Substitutions in a nanobody designed against a Fusarium protein

The target is a Fusarium protein, or possibly one domain of it, listed as "Chromosome 2, complete genome".

Target sequence: MAPSLDHVFTMRMYTSPAKAVVIPEAKGKNHRIIAFLTHGNIKGSGFEAELQPGGADWILRDPETNTGHLDVRVQFRNSEGHSFYIYFQGVLQIDDKWMEVFTGGPKARTLEFGENYWLSAPVLETSHPDFKWVERSEFVGELRWFIDEDGSVAVENAIYKVLPSSG

Starting nanobody, numbered sequentially along the chain: QVQLQESGGGLVQAGGSLRLSCAASGSTDNIKSMDWDRQAPGKQRELVATINVFGDTKYADSVKGRFTISRDNAKNTVYLQMNSLKPEDTAVYYCNARSWDDDDKRVQYWGQGTQVTVSS

Modelled complex:
């Protein structure tokens, strides 16, 4: 029997592809992409908070395999002063659908979760006394591009708590 | 705003070569992709080649192996090297650029077009 997954939070983190930093062939054949995550929210399990400034994804792209290696650090705070700090590595398939959003092409659209391989291993820390269980849990996340009705671009990360196979 | 200026078109015999240039000026820092499209008389405009900010390229099947798109970032210029030209390549070739603008809206800029005529 395999471990199971329980959805606990979804982050929505807005970014501007126009303002992303791109460094081609950084120290070799790979490409650096820095996507600033400027505003947004985390919601789930009865908790809600706003994304704070200073977060980004420092993606390293391998152009031979079109694999993006994620490196994210973000922080959230609510009006009551409770915070979440979340960081993750992960793996992204940079396929045509993903690139269409990044480059602003005519086919750019919200992707559904699972349309490409875009997964994370989030680690969570919090000051909220009722949510300290996140510091004693393992997680996986599934990501997608999300485009708002006004055209604003976000990355969403649906975060799942991993439960042992016996329960 | 971005302005695109194409050059390099002309008349060439079948089997010959041409190199098209597209110089970009203005607010070019946000351009994420540059394309060459073409439109033959009586036909729909079609994508010929694309190059994105990473240098990834894609080509229409009809030109693979004969055409090469490239970019000189220092000059903000994109090139289309066209070899082994055929009469079927006769068209007006358009450069265009794609990006997200400062309001996070998709934006596309077009050049005026340059005529390529391949005689048999």
């Amino acid at each position: 029997m395999a471990p199971s997954l329980d959805h606990v939070f979804t982050m929505r983190m807005y970014t501007s592809p126009a303002k992303a930093v791109v460094i081609p062939e950084a120290k070799g054949k790979n490409h650096r992409i820095i996507a600033f995550l400027t505003h947004g929210n985390i919601k789930g399990s009865g908790f809600e908070a706003e994304l704070q400034p200073g977060g980004a994804d420092w993606i390293l792209r391998d152009p031979e395999t079109n694999t993006g290696h994620l490196d994210v650090r973000v922080q959230f705070r609510n009006s009551e002063g409770h915070s979440f700090y979340i960081y993750f590595q992960g793996v992204l398939q940079i396929d045509d659908k993903w690139m269409e959003v990044f480059t602003g092409g005519p086919k750019a659209r919200t992707l559904e979760f699972g349309e490409n391989y875009w997964l994370s291993a989030p680690v969570l820390e919090t000051s909220h006394p009722d949510f300290k269980w996140v510091e004693r849990s393992e997680f996986v996340g599934e990501l997608r591009w999300f485009i708002d009705e006004d055209g604003s671009v976000a990355v969403e990360n649906a975060i799942y708590k991993v439960l042992p196979s016996s329960g | 705003q971005v302005q695109l200026q194409e050059s390099g078109g002309g008349l060439v015999q079948a089997g010959g070569s041409l190199r098209l240039s597209c110089a970009a000026s203005g607010s070019t820092d946000n351009i994420k992709s540059m394309d060459w499209d073409r439109q033959a008389p009586g036909k729909q405009r079609e994508l010929v080649a694309t190059i994105n900010v990473f240098g990834d390229t894609k080509y229409a099947d009809s030109v693979k192996g004969r055409f090469t798109i490239s970019r000189d970032n220092a000059k903000n210029t994109v090139y289309l090297q066209m070899n082994s030209l055929k009469p079927e390549d006769t068209a007006v070739y358009y450069c265009n650029a794609r990006s997200w603008d400062d309001d996070d809206k998709r934006v596309q800029y077009w050049g005026q077009g340059t005529q390529v005529t391949v005689s048999s």

All structures and binding effects described here are computed, and none has been measured in a laboratory.

1. The binder substitution F54A, in CDR2, ranks far lower than the starting design. F54 lies against target V22, H31 and I33 on the strands and M99 and F102 on a helix. The mutant yields no reliable pose, probably because a methyl group cannot fill this largely hydrophobic site. The start remains the working design.

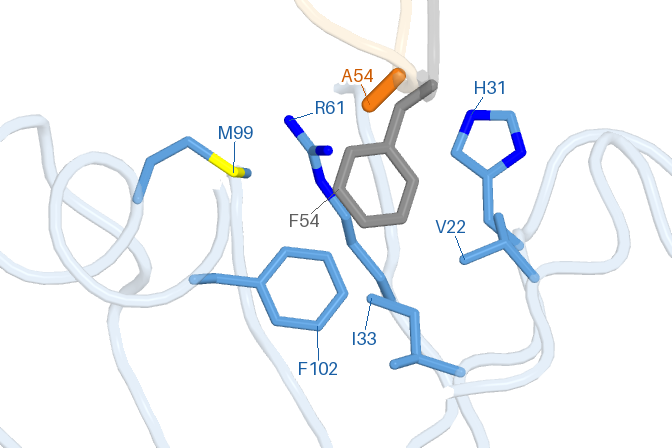
F54A beside target V22, H31, I33, M99 and F102, with the old side chain gray, the new one orange and target residues blue. The close-ups each come from a single predicted structure, whose polar contacts are dashed; only those that persist from model to model count as bonds in the text.

2. Combining V53I and K58R in CDR2 with R106I in CDR3 gives a predicted loss. Originally, V53 grazes target V22 and F102, K58 forms a salt bridge with target D96, and R106 lies against target G104 and A108, hydrogen-bonding to the A108 backbone. Isoleucine cannot make a side-chain hydrogen bond, but without a dependable pose the cause stays unassigned. All three are discarded.

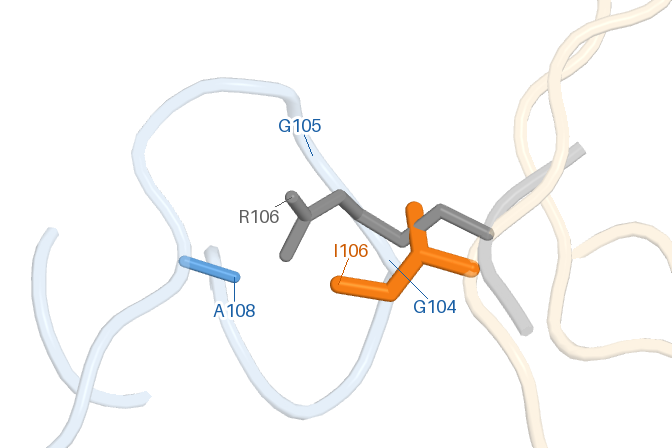
R106I with target G104, G105 and A108.

3. The CDR1 pair N30Q and K32R ranks higher. Q30 rests on target A18, as N30 did. R32 keeps the lysine's hydrogen bonds to the target backbone at P17 and A18 and its packing on A18 and T103, while also reaching the A20 backbone and F102. Binder R106 loses its bond to target A108. Arginine's broad guanidinium group may suit the clustered backbone oxygens, although neither substitution is tested alone. Both enter the working design.

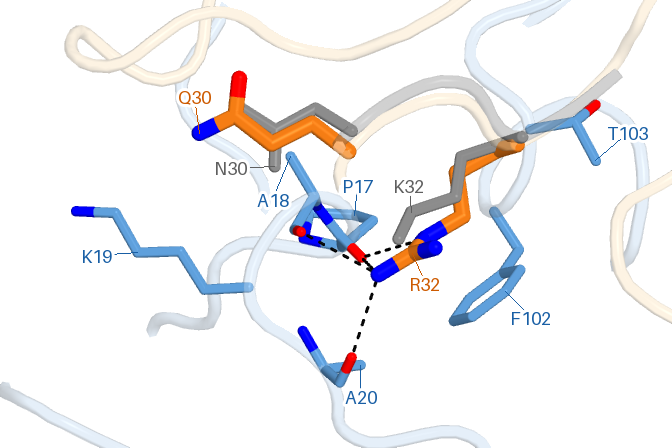
K32R and N30Q with target P17, A18, A20, F102 and T103.

4. K105E, in CDR3, produces a predicted loss. K105 packs against target D150, forms a salt bridge with it and hydrogen-bonds to its backbone, whereas E105 holds no lasting contact. Repulsion between the carboxylates is a likely cause, and the return of binder R106's bond to target A108 does not compensate. K105 stays.

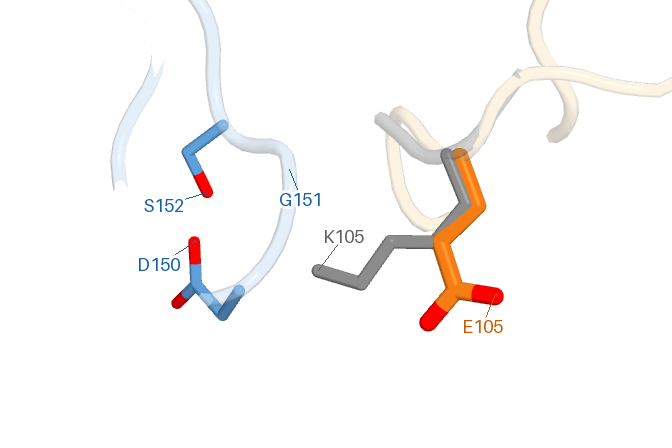
K105E with target D150, G151 and S152.

5. A large predicted loss follows S99Y and W100L in CDR3. S99 only skims the target, and Y99 finds no stable contact. W100 covers target P17, V101, G104 and V153 and hydrogen-bonds to the V101 backbone. Leucine touches P17, A18 and G104 but gives up V153 and that bond, which its side chain cannot form. Binder Q30 and R32 also lose contacts, so the disturbance appears to reach CDR1. Neither substitution is kept.

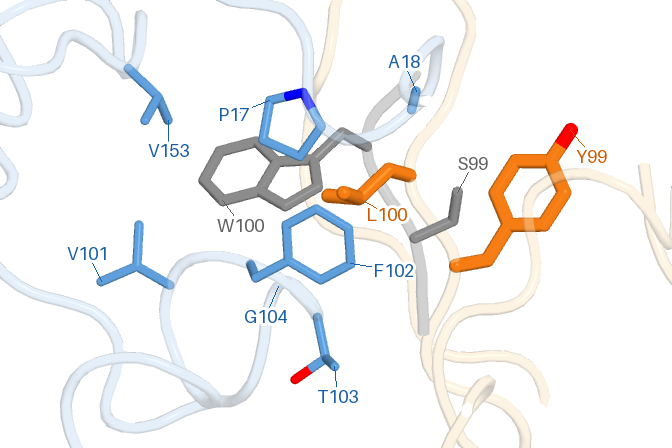
W100L and S99Y with target P17, A18, V101, G104 and V153.

6. The mutant carrying F54V and D102N ranks far lower and is dropped. Of the target residues around F54, valine retains only I33 and R61, losing V22, H31, M99 and F102, although binder V53 now meets F102. In CDR3, binder position 102 merely brushes target K19 either way. Together with F54A, this suggests that a small hydrophobic side chain is insufficient at 54.

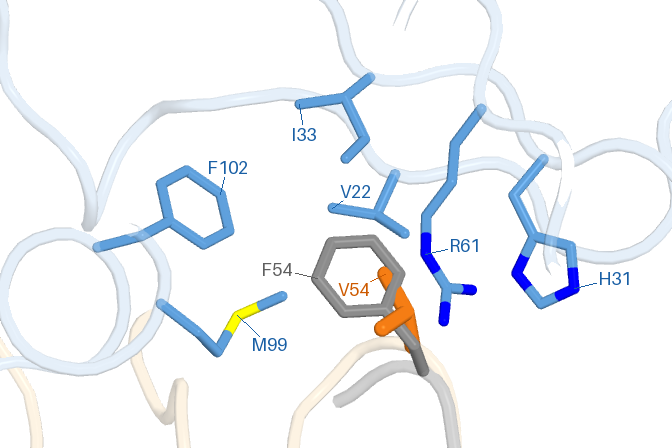
F54V with target V22, H31, I33, R61, M99 and F102.

7. S99N with D104E, both in CDR3, is a large predicted loss. Binder position 99 stays marginal. E104 still touches target S16 but lacks the aspartate's hydrogen bond, perhaps because the longer side chain misplaces its carboxylate. Nearby contacts also shift, and binder K105 no longer packs on target D150. The effects cannot be separated, and the working design is unchanged.

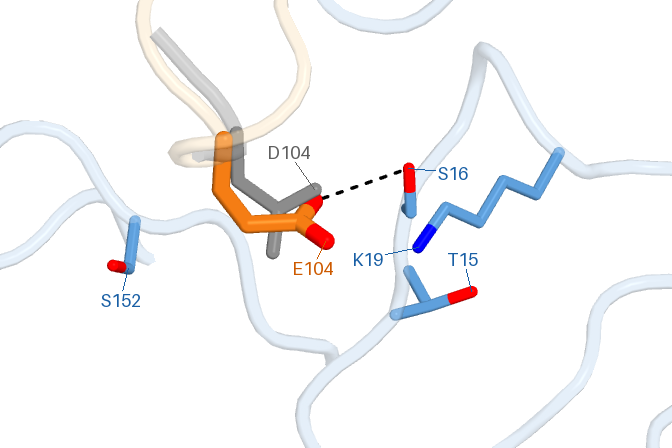
D104E with target S16 and K19.

8. Together, D29N in CDR1, D56N in CDR2 and R98K in CDR3 rank far lower. Beforehand, D29 is barely in reach of target A18, D56 forms a salt bridge with target R61, and R98 lies on target G105 and P106. Neutralizing D56 would remove that charge pair, but the mutant has no trustworthy pose to support this explanation. It is set aside.

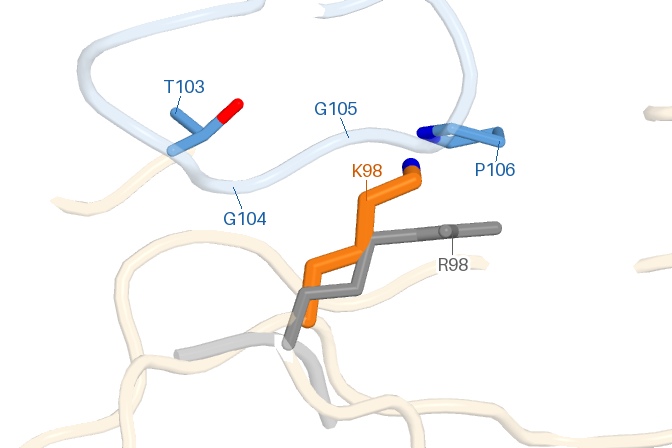
R98K with target G104, G105 and P106.

9. With R32K and R98S, the ranking is about unchanged. K32 keeps its bond to the target P17 backbone and its packing on A18 and T103, but lacks the other backbone bonds and the F102 contact. S98 only skirts the target from T103 to P106. Neither arginine seems essential, though the substitutions could offset each other. The working design retains both arginines.

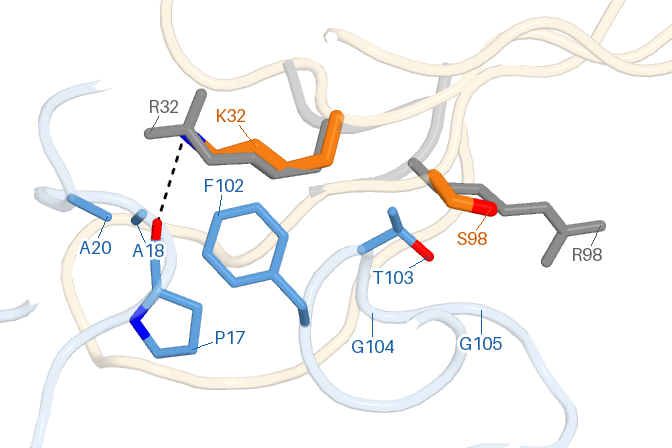
R32K and R98S with target P17, A18, A20, T103 and G105.

10. Pairing F54Y with R98F brings a large predicted loss, and neither is adopted. Tyrosine adds a hydroxyl to the ring seated among target V22, I33, M99 and F102, while F98 puts a rigid ring where arginine meets target G105 and P106. Either might fit poorly, but no convincing pose emerges to distinguish them.

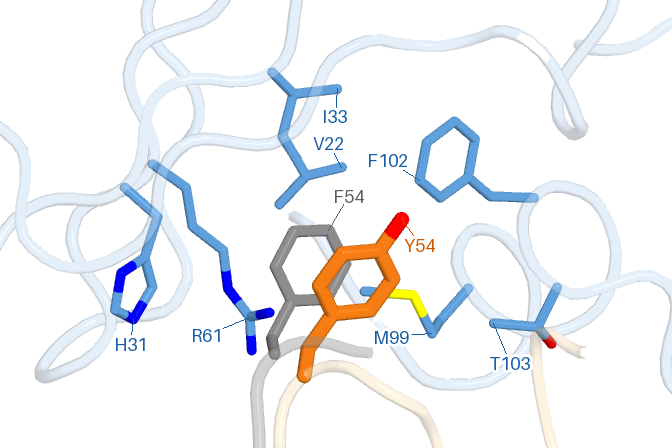
F54Y with target V22, H31, I33, M99 and F102.

11. The K58H and K105E mutant ranks far lower. Histidine, shorter and mostly neutral, loses the salt bridge to target D96, and E105 hardly reaches target D150. The drop exceeds that of K105E alone, suggesting that the K58 charge pair also contributes. Both lysines remain.

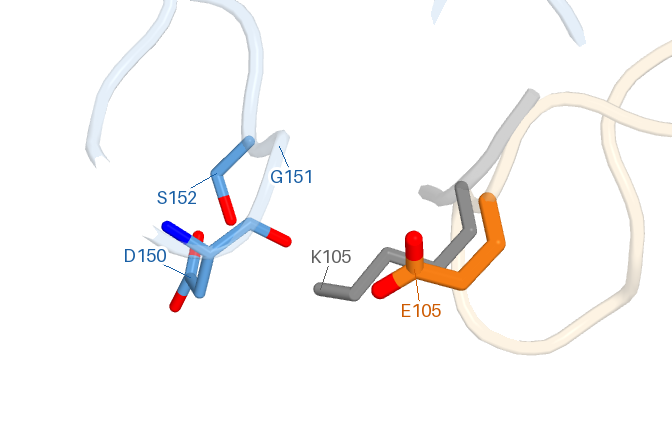
K105E with target D150, G151 and S152.

12. W100Y yields a predicted gain. Tyrosine preserves the tryptophan's packing on target P17, G104 and V153 and its hydrogen bond to the V101 backbone, though it no longer packs on V101. Binder K105 additionally meets target G151. A smaller ring that still carries a donor may fit more comfortably, but the contacts do not fully explain the gain. Y100 joins the working design.

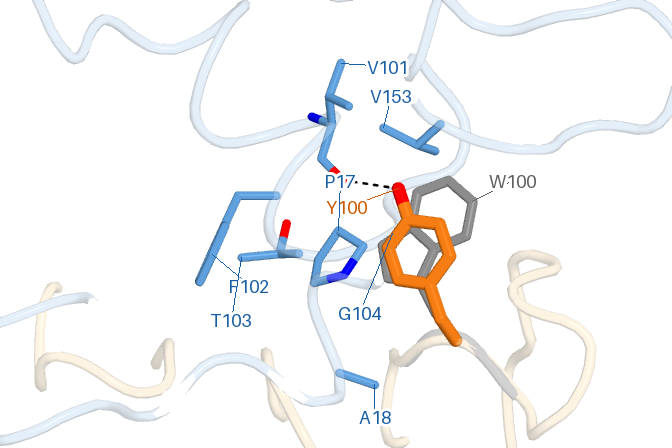
W100Y with target P17, V101, G104 and V153.

13. R98I plus K105L ranks far lower and is not retained. Binder position 98 shifts from target P106 to G104. K105, which here lies along target D150 and G151 and hydrogen-bonds to S152, gives way to a leucine with no persistent contact. Binder Y100 also loses target V153. The result fits a preference for lysine beside the acidic D150, although I98 may share responsibility.

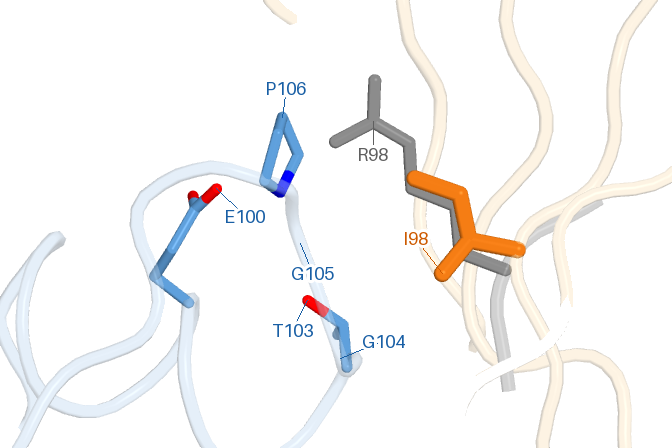
R98I with target G104, G105 and P106.

14. The combination of Q30I in CDR1, T57I in CDR2 and R98N in CDR3 ranks higher. I30 has less contact with target A18 than Q30 had, and binder position 57 stays off the target. N98 lies against target G104 and G105, whereas R98 met P106. A short polar side chain may suit this glycine-rich loop, but no substitution can be credited individually. All three pass into the working design.

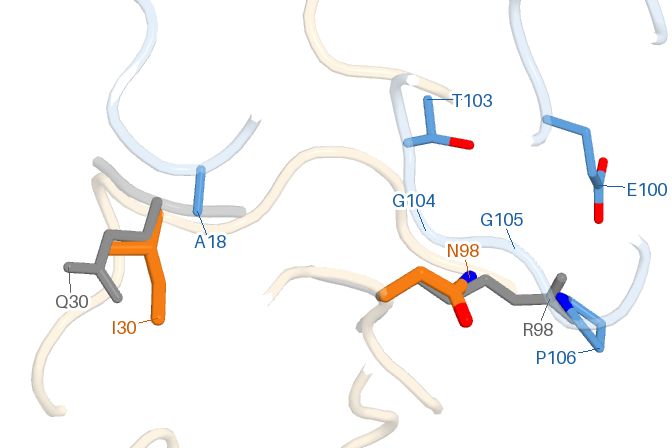
R98N and Q30I with target A18, G104, G105 and P106.

15. Y100L causes a large predicted loss. As in mutant 5, leucine touches target P17, A18 and G104 but loses V153 and the V101 backbone bond. Binder R32, S33 and N98 also shed contacts. Made alone, the substitution indicates that hydrophobicity is not enough here, and Y100 stays.

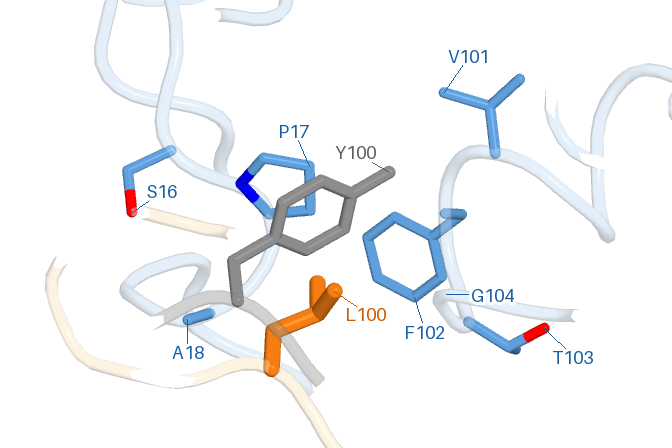
Y100L with target P17, A18, V101 and G104.

16. Y100H likewise ranks far lower. Histidine keeps only the packing on target P17, losing G104, V153 and the V101 backbone bond. Although aromatic and able to donate a hydrogen bond, it is probably too short to span the site. The working design keeps tyrosine.

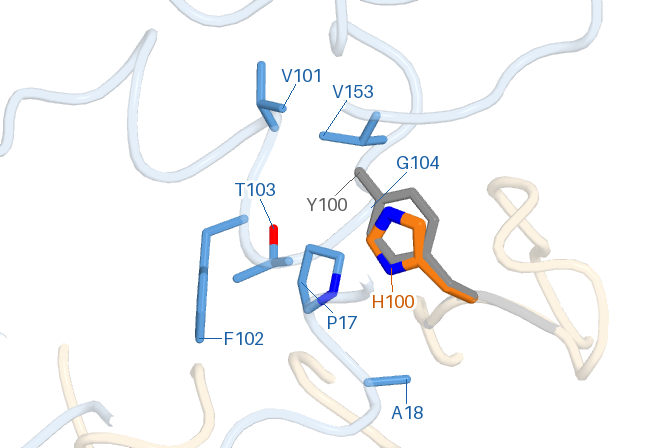
Y100H with target P17, V101, G104 and V153.

The best design overall is mutant 14, which carries N30I, K32R, T57I, R98N and W100Y relative to the start. It ranks far higher than the start, and its interface is predicted with confidence.

Final sequence: QVQLQESGGGLVQAGGSLRLSCAASGSTDIIRSMDWDRQAPGKQRELVATINVFGDIKYADSVKGRFTISRDNAKNTVYLQMNSLKPEDTAVYYCNANSYDDDDKRVQYWGQGTQVTVSS

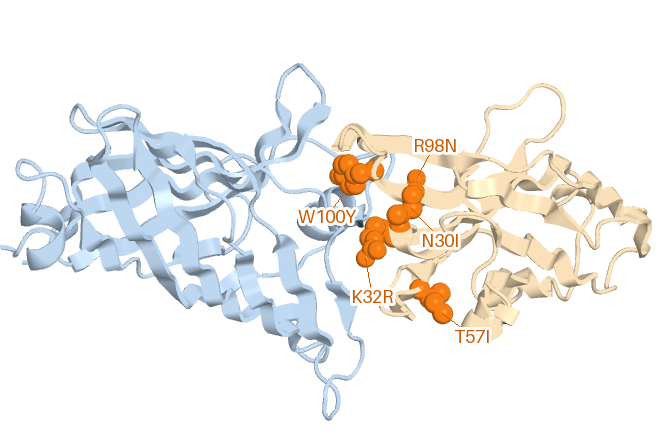
The final complex, with the target pale blue, the binder pale orange and side chains that differ from the start as orange spheres.

The predictions favor a binder built around two aromatic positions. Position 54 does best as phenylalanine, filling the site formed by target V22, H31, I33, M99 and F102. Position 100 needs a large ring with a donor that reaches the target V101 backbone, with tyrosine ahead of tryptophan.

Around these, the modelled interface favors complementary charges: binder K105 near target D150, K58 with D96, and D56 with R61. Binder D104 bonds to target S16 and pairs with K19. R32 meets the target backbone at A18, while N98 and R106 lie along the target's glycine-rich loop. Apart from K105, these preferences rest on combined substitutions and are less certain.

The predictions argue against small side chains at binder position 54, leucine or histidine at 100, and an acidic residue at 105. More tentatively, they disfavor tyrosine at 54, glutamate at 104, bulky hydrophobic residues at 98, and removing the charges at 56, 58 or 105.